Designing a minibinder against a bacterial response regulator

Target (a bacterial response regulator, possibly just one domain of it): MIVEDELLLADHVTEAVHAMGLDPVGPVGTLEAAIALAETQHLDGALLDVRLRRGMRVYPVVEILWRRRIPFCFMTAYSDDQIEGMPAEAVLRKPLALPALHQAVQALLDQ

Starting binder: DDEVFEFIEAVRKTGDEELEDAGMFFFVPMQELRKGKSIEKILKAGNVLIKFLEKKKNYELAEAFIEFMKKELKKYEENQ

The two are predicted to dock like this:
């Protein structure tokens, strides 16, 4: 599942996941759409934007994925000091480089 | 499991955007702990979150998080 409200970036991530031979679910750019997919779809993993438009955070989506035991990682524009100590596969900095995106997706599948 | 969301809700109630984001990032290493993988990553991520809480002078929440971490690590050790 891909949760990203910036259409160009959402298309980039979707194409990369598809190019890895996977079936992308989404992308979706609203909290309500992401909740609906997280509740209803069969998901092997999720790539989540930390914040959606208007500063909305994906906490409700994370709660659903956590309870369903679906692995997830975050995409963020934040500085290095906020993500220091996290595996590169688990938290991706924007702009997303394809090698880092491939590593993160593979790490989700290996969970 | 519900204990992590109780802590995160307390973090969200602070209204501090940096703390809310740091709390959200903490879920990643928690997934690994839940699967019995690395303790080292969760300790590093937990220390980062504690440092942010202390930087914001939210010592009450920092103490609560430390107690939460102690409980989760004890569960992990007992299940290994």
């Amino acid at each position: 599942m891909i949760v990203e409200d910036e259409l160009l970036l959402a298309d980039h991530v979707t194409e990369a996941v598809h190019a890895m031979g996977l079936d992308p679910v989404g992308p979706v750019g609203t909290l309500e759409a992401a909740i609906a997919l997280a509740e209803t779809q069969h998901l092997d993993g999720a790539l989540l934007d930390v914040r959606l438009r208007r500063g909305m955070r994906v906490y409700p989506v994370v709660e659903i994925l956590w309870r369903r035991r679906i692995p997830f990682c975050f995409m963020t524009a934040y500085s290095d000091d906020q993500i220091e100590g996290m595996p590169a596969e688990a938290v991706l900095r924007k702009p997303l480089a394809l090698p880092a995106l491939h590593q993160a997706v593979q790490a989700l599948l290996d969970q | 499991d519900d204990e992590v969301f109780e802590f995160i809700e307390a973090v969200r109630k602070t209204g501090d955007e940096e703390l809310e984001d740091a709390g959200m990032f903490f879920f990643v290493p928690m997934q690994e702990l839940r699967k019995g993988k690395s303790i080292e990553k969760i300790l590093k991520a937990g220390n980062v979150l504690i440092k942010f809480l202390e930087k914001k002078k939210n010592y009450e929440l920092a103490e609560a998080f430390i107690e939460f971490m102690k409980k989760e690590l004890k569960k992990y050790e007992e299940n290994q």

All structures and outcomes here are computed predictions, and none has been tested experimentally.

1. What happens if the starting binder, our first template, changes aspartate 2 to asparagine, isoleucine 8 to valine, glutamate 17 to histidine and glutamate 18 to leucine? Prediction: The variant comes out behind and is set aside. It cannot be placed reliably on the target, so its contacts are unknown. In the template, Asp2 and Glu17 form salt bridges with the target's Arg67 and Arg51, Ile8 rests on target Tyr59, and Glu18 grazes target Gln82. Losing acids beside arginines may hurt, but no single change can be blamed.

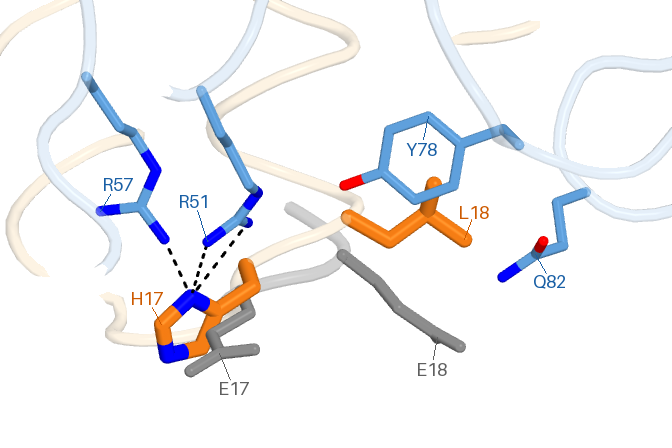
Glutamate 17 to histidine and glutamate 18 to leucine, with old side chains in gray, new ones in orange and target Arg51, Arg57, Tyr78 and Gln82 in blue. Only one of the repeated predictions is pictured each time, with dashes for its possible hydrogen bonds; the text counts only contacts that most of the models share.

2. What about glutamate 20 to serine, in the binder's second helix? Prediction: The change is predicted to be harmless, though the variant's position on the target is uncertain. Glu20 pairs with target Arg57 and makes a backbone hydrogen bond to target Tyr59. Serine cannot form that salt bridge, so the charge pair may be dispensable here. The template stays.

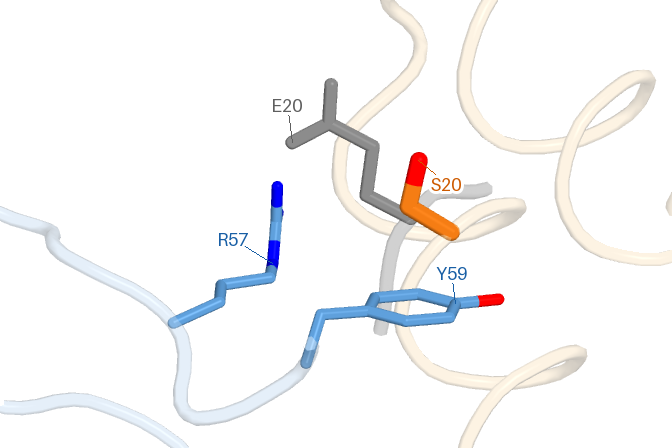
Glutamate 20 to serine, with target Arg57 and Tyr59.

3. Suppose we change glutamate 17 to leucine, glutamate 18 to glutamine, glutamate 20 to glutamine and arginine 34 to methionine? Prediction: The set is predicted to be harmful and is dropped. Again, no dependable arrangement emerges. The changes remove acids facing target Arg51 and Arg57, along with the binder's Arg34, which hydrogen-bonds to the backbone of target Trp66. Any relief from repulsion between Arg34 and target Arg69 seems insufficient to compensate.

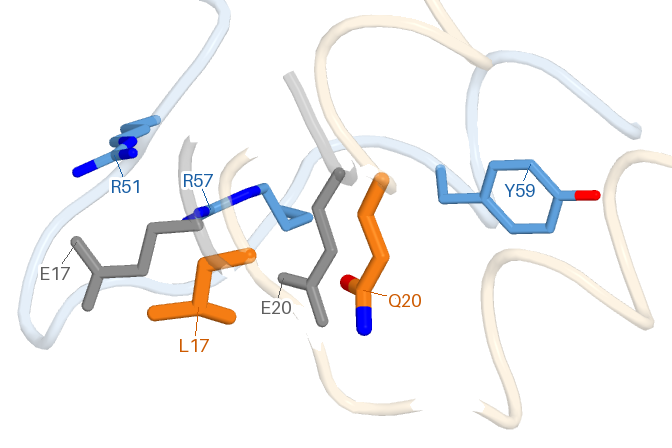
Glutamate 17 to leucine and glutamate 20 to glutamine, with target Arg51, Arg57 and Tyr59.

4. How does methionine 30 to leucine fare, in the second helix? Prediction: It comes out ahead and becomes the template. Both side chains lie against target Trp66, so the contact alone does not explain the gain. Leucine is less flexible and may settle against the ring at lower cost. Elsewhere, the binder's Phe5 reaches target Arg67, while its Ile8 and Arg12 leave target Tyr59.

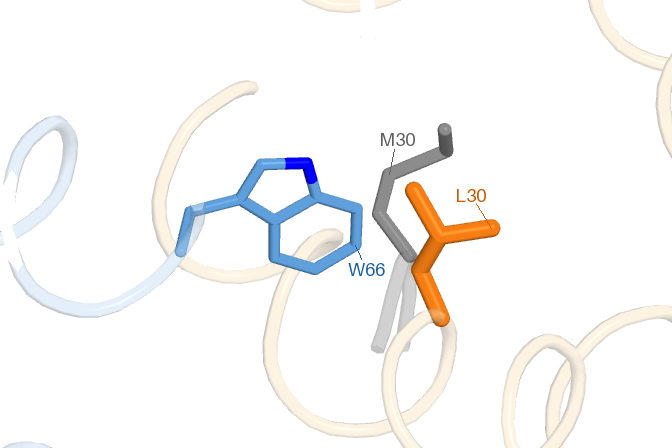
Methionine 30 to leucine, with target Trp66.

5. What does phenylalanine 27 to methionine do, about a turn earlier in that helix? Prediction: It is predicted to be harmless, with no advantage, and the template stays. Here Phe27 touches target Phe72, whereas the flexible methionine also reaches target Val62 and Trp66. Losses elsewhere, including those of binder Glu18 and Asp21 with target Met86, may offset the wider reach.

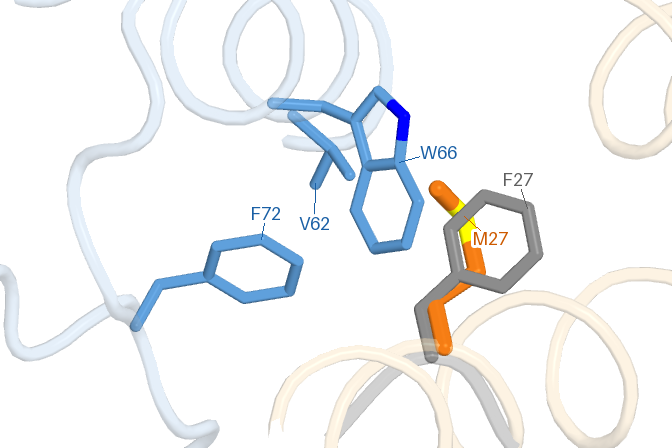
Phenylalanine 27 to methionine, with target Val62, Trp66 and Phe72.

6. What if we combine valine 4 to methionine, glutamate 17 to aspartate, phenylalanine 25 to methionine and lysine 35 to arginine? Prediction: The variant comes out level and is not kept. Met4 gives up valine's contact with target Trp66, and Asp17 shifts its salt bridge from target Arg51 to Arg57. Met25 holds the target's hydrophobic Val50, Phe74, Met86 and Val91 but loses Tyr78, Pro87 and Ala88. Arg35 adds hydrogen bonds to target Gln111 and the Arg69 backbone, so gains and losses may cancel.

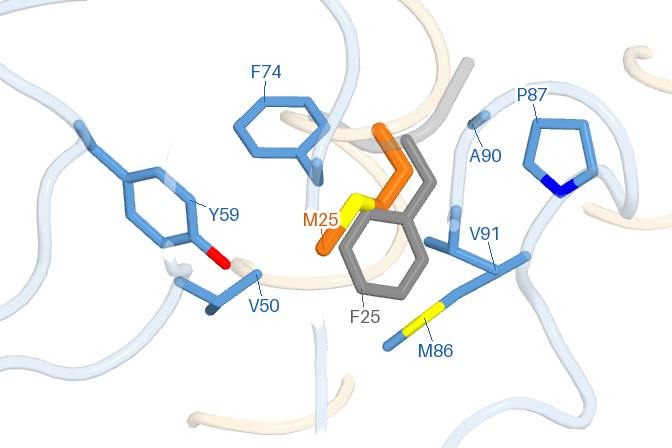
Phenylalanine 25 to methionine, with target residues including Val50, Phe74, Met86 and Val91.

7. And valine 4 to methionine together with valine 28 to methionine and glutamine 31 to isoleucine? Prediction: This variant falls far behind and is discarded, with no trustworthy placement on the target. In the template, Val4 touches target Trp66, Val28 nestles against target Phe74 and Ala90, and Gln31 hydrogen-bonds to the backbone of target Phe72. Isoleucine's side chain cannot make that bond, and Met28 may be too long for its space, but these effects cannot be separated.

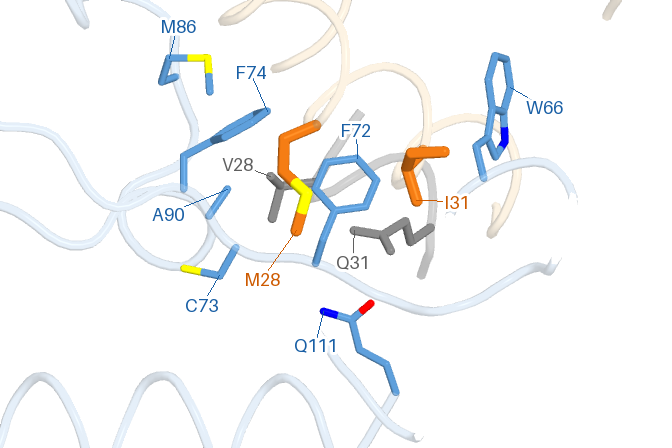
Glutamine 31 to isoleucine and valine 28 to methionine, with target residues including Trp66, Phe72, Phe74 and Ala90.

8. What follows from phenylalanine 25 to leucine, in the middle of the second helix? Prediction: The change is predicted to be harmful, so Phe25 remains. Leucine keeps the target's Phe74, Met86 and Val91 but lets go of Val50, Tyr78, Pro87 and Ala88. Shorter than either phenylalanine or methionine, it probably fills this broad hydrophobic pocket less well.

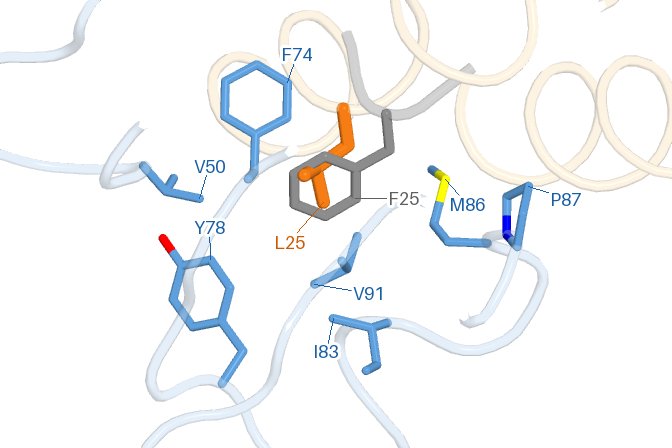
Phenylalanine 25 to leucine, with target residues including Val50, Phe74, Tyr78, Met86 and Val91.

9. How about isoleucine 8 to methionine, phenylalanine 27 to methionine and glutamate 32 to arginine? Prediction: Together they are predicted to be helpful, and all pass into the template. Ile8 and Glu32 make no lasting target contact, whereas Met8 reaches target Tyr59, and Arg32 meets target Gln111 and hydrogen-bonds to the Ala107 backbone. Met27 again spans target Val62, Trp66 and Phe72. Since it makes no difference alone, the gain probably needs at least one of the other changes.

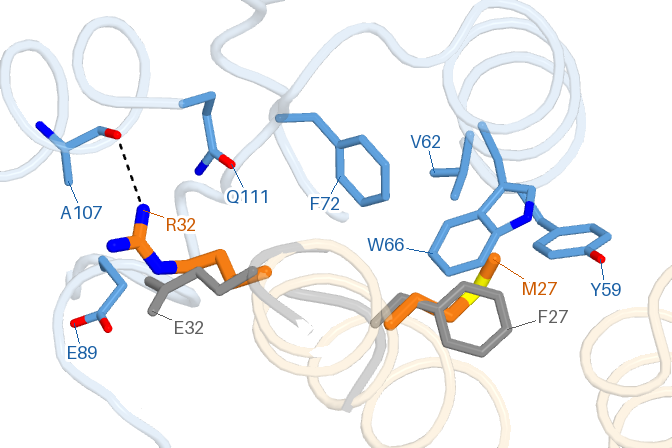
Phenylalanine 27 to methionine and glutamate 32 to arginine, with target residues including Val62, Trp66, Phe72, Ala107 and Gln111.

10. What is the effect of lysine 41 to alanine, in the binder's third helix? Prediction: The variant comes out ahead and is the new template. Lys41 touches target Pro87 and forms a salt bridge with target Glu89, while alanine keeps only the proline contact. The contacts do not account for the improvement. Alanine's preference for helices may contribute, and exposed salt bridges are often worth little.

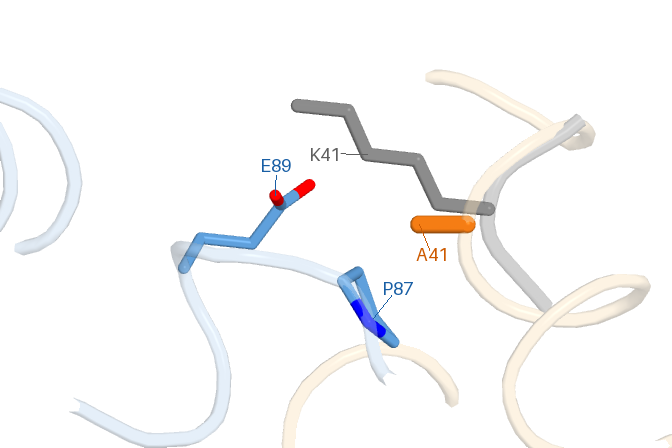
Lysine 41 to alanine, with target Pro87 and Glu89.

11. Where does alanine 22 to phenylalanine, in the second helix, leave us? Prediction: Neither ahead nor behind, so alanine stays. Ala22 only brushes target Met86, while the ring lies against the target's Tyr78, Gln82, Ile83 and Met86. There appears to be room for bulk here, but covering more surface brings no predicted benefit.

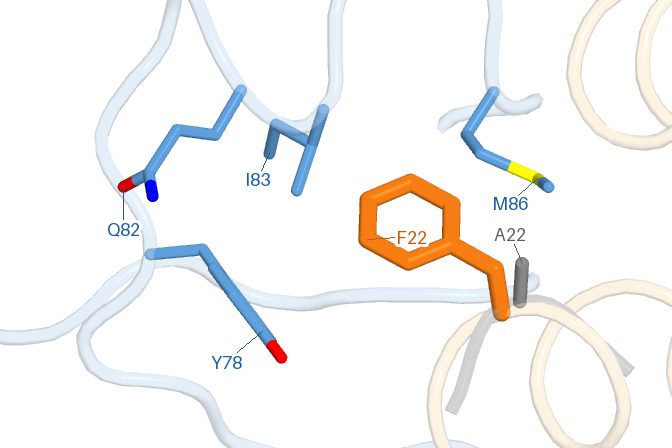
Alanine 22 to phenylalanine, with target Tyr78, Gln82, Ile83 and Met86.

12. What does valine 4 to methionine do on its own, in the first helix? Prediction: It is predicted to be harmful and is not adopted. Valine sits against target Trp66, but methionine hardly reaches it, and the binder's Asp2 loses its hydrogen bond to the same residue. A compact side chain seems to fit better. Variant 6 also loses the contact at position 4, and its other changes may mask the cost.

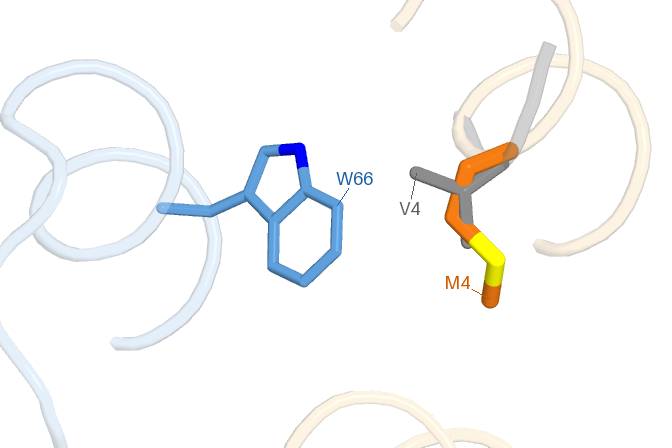
Valine 4 to methionine, with target Trp66.

13. And phenylalanine 25 to methionine on its own? Prediction: This change is predicted to be harmless, and the template stands. Methionine keeps the target's Tyr78, Met86 and Val91, trading Val50 and Phe74 for Ile83. The pocket therefore seems not to require a ring, and methionine's length and flexibility may let it adapt where leucine cannot.

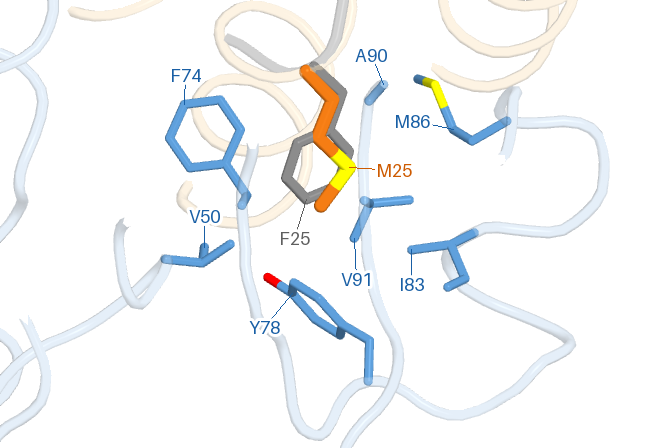
Phenylalanine 25 to methionine, with target residues including Val50, Phe74, Tyr78, Ile83, Met86 and Val91.

14. What if we change phenylalanine 5 to leucine, glutamate 17 to tyrosine, phenylalanine 25 to tyrosine and glutamine 31 to arginine? Prediction: The combination comes out ahead and becomes the template. Leu5 preserves the contacts with target Glu63, Trp66 and Arg67. Tyr17 gives up its predecessor's salt bridges but still lies along target Arg57 and bonds to its backbone. Tyr25 stays in the pocket and adds a hydrogen bond to target Asp80. Arg31 remains on target Trp66, exchanging a hydrogen bond to the target's Ile70 backbone for bonds to the Arg69 backbone and Gln111. The new polar contacts plausibly help, though no change is isolated.

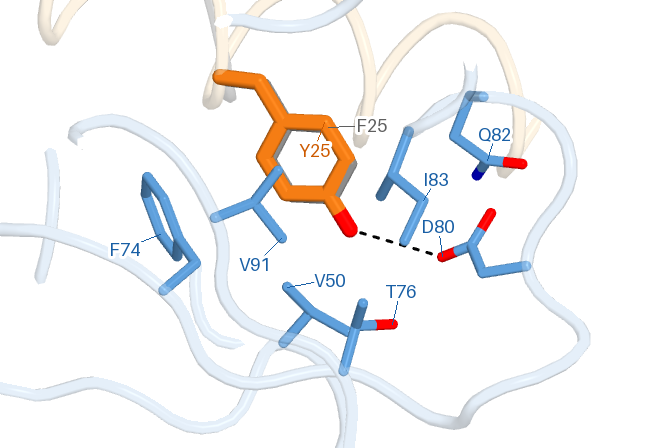
Phenylalanine 25 to tyrosine, with target residues including Val50, Phe74, Asp80, Ile83 and Val91.

15. What comes of arginine 12 to phenylalanine, glutamate 20 to isoleucine, arginine 32 to leucine and arginine 34 to lysine? Prediction: The set is predicted to be very harmful and is left out. Phe12 touches target Tyr59 and Pro60, Leu32 retains target Glu89 and Gln111, and Lys34 rests on target Trp66. Ile20 loses the salt bridge to target Arg57, but serine's tolerance there in variant 2 makes this a doubtful explanation. The contacts leave so large a drop unexplained. Replacing charged side chains with greasy ones may disfavor the binder's own fold.

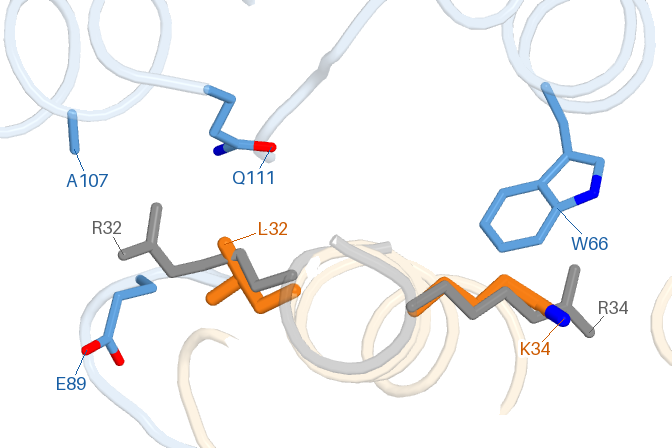
Arginine 32 to leucine and arginine 34 to lysine, with target Trp66, Glu89, Ala107 and Gln111.

16. How do arginine 12 to leucine, tyrosine 25 to histidine and valine 28 to isoleucine fare? Prediction: They come out behind, and the template is unchanged. Leu12 stays on target Tyr59, and Ile28 keeps target Phe72, Phe74 and Ala90 while losing Glu89. His25 loses target Val50, Val91 and the hydrogen bond to Asp80. Its smaller, more polar ring probably suits the pocket poorly, though the other changes may share the blame.

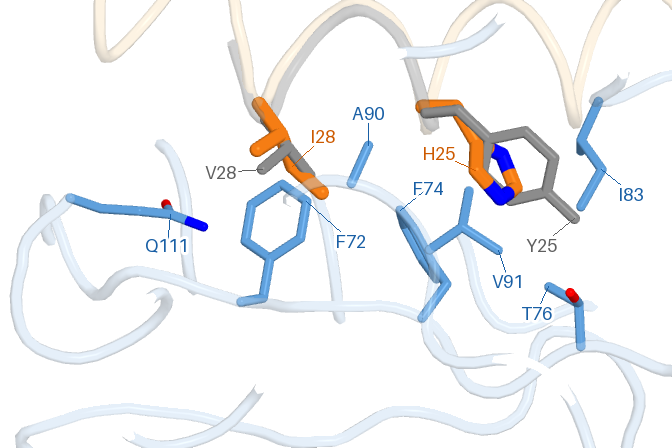
Tyrosine 25 to histidine and valine 28 to isoleucine, with target residues including Phe72, Phe74, Ile83, Ala90 and Val91.

The best design overall is variant 14, which carries the changes from variants 4, 9 and 10 as well as its own. It comes out far ahead of the starting binder, and its interface is predicted with confidence.

Final binder: DDEVLEFMEAVRKTGDYELEDAGMYFMVPLRRLRKGKSIEAILKAGNVLIKFLEKKKNYELAEAFIEFMKKELKKYEENQ

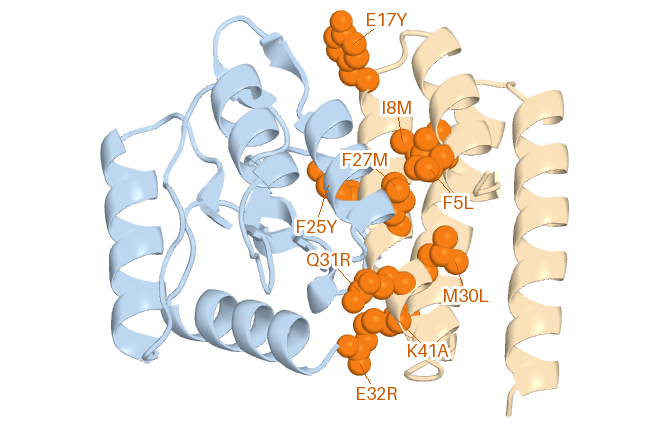
The final complex, with the target in pale blue, the binder in pale orange and side chains that differ from the start as orange spheres.

What does this target want from a binder? The predictions favor a central helix with a hydrophobic face. Binder position 25 suits a long or large side chain in the pocket formed by target Val50, Phe74, Ile83, Met86 and Val91. Phenylalanine and methionine both serve, and the best design uses tyrosine, which also reaches target Asp80. Binder Met24, Met27 and Val28 extend this packing across target Tyr59, Val62, Phe72 and Phe74. Around target Trp66, the predictions favor valine at binder position 4 and leucine at 30, and beside target Pro87 they favor alanine over lysine at 41.

The edges of the best design are more polar. Its Glu20 and Asp21 face the target's Arg51 and Arg57 patch, and its Arg31 and Arg32 reach target Gln111, although their separate contributions are unknown. The predictions argue against leucine at binder position 25 and methionine at 4. Less firmly, since these changes appear only in groups, they discourage histidine at 25, larger side chains at 28, isoleucine at 31, and replacing several charged edge residues with hydrophobic ones at once.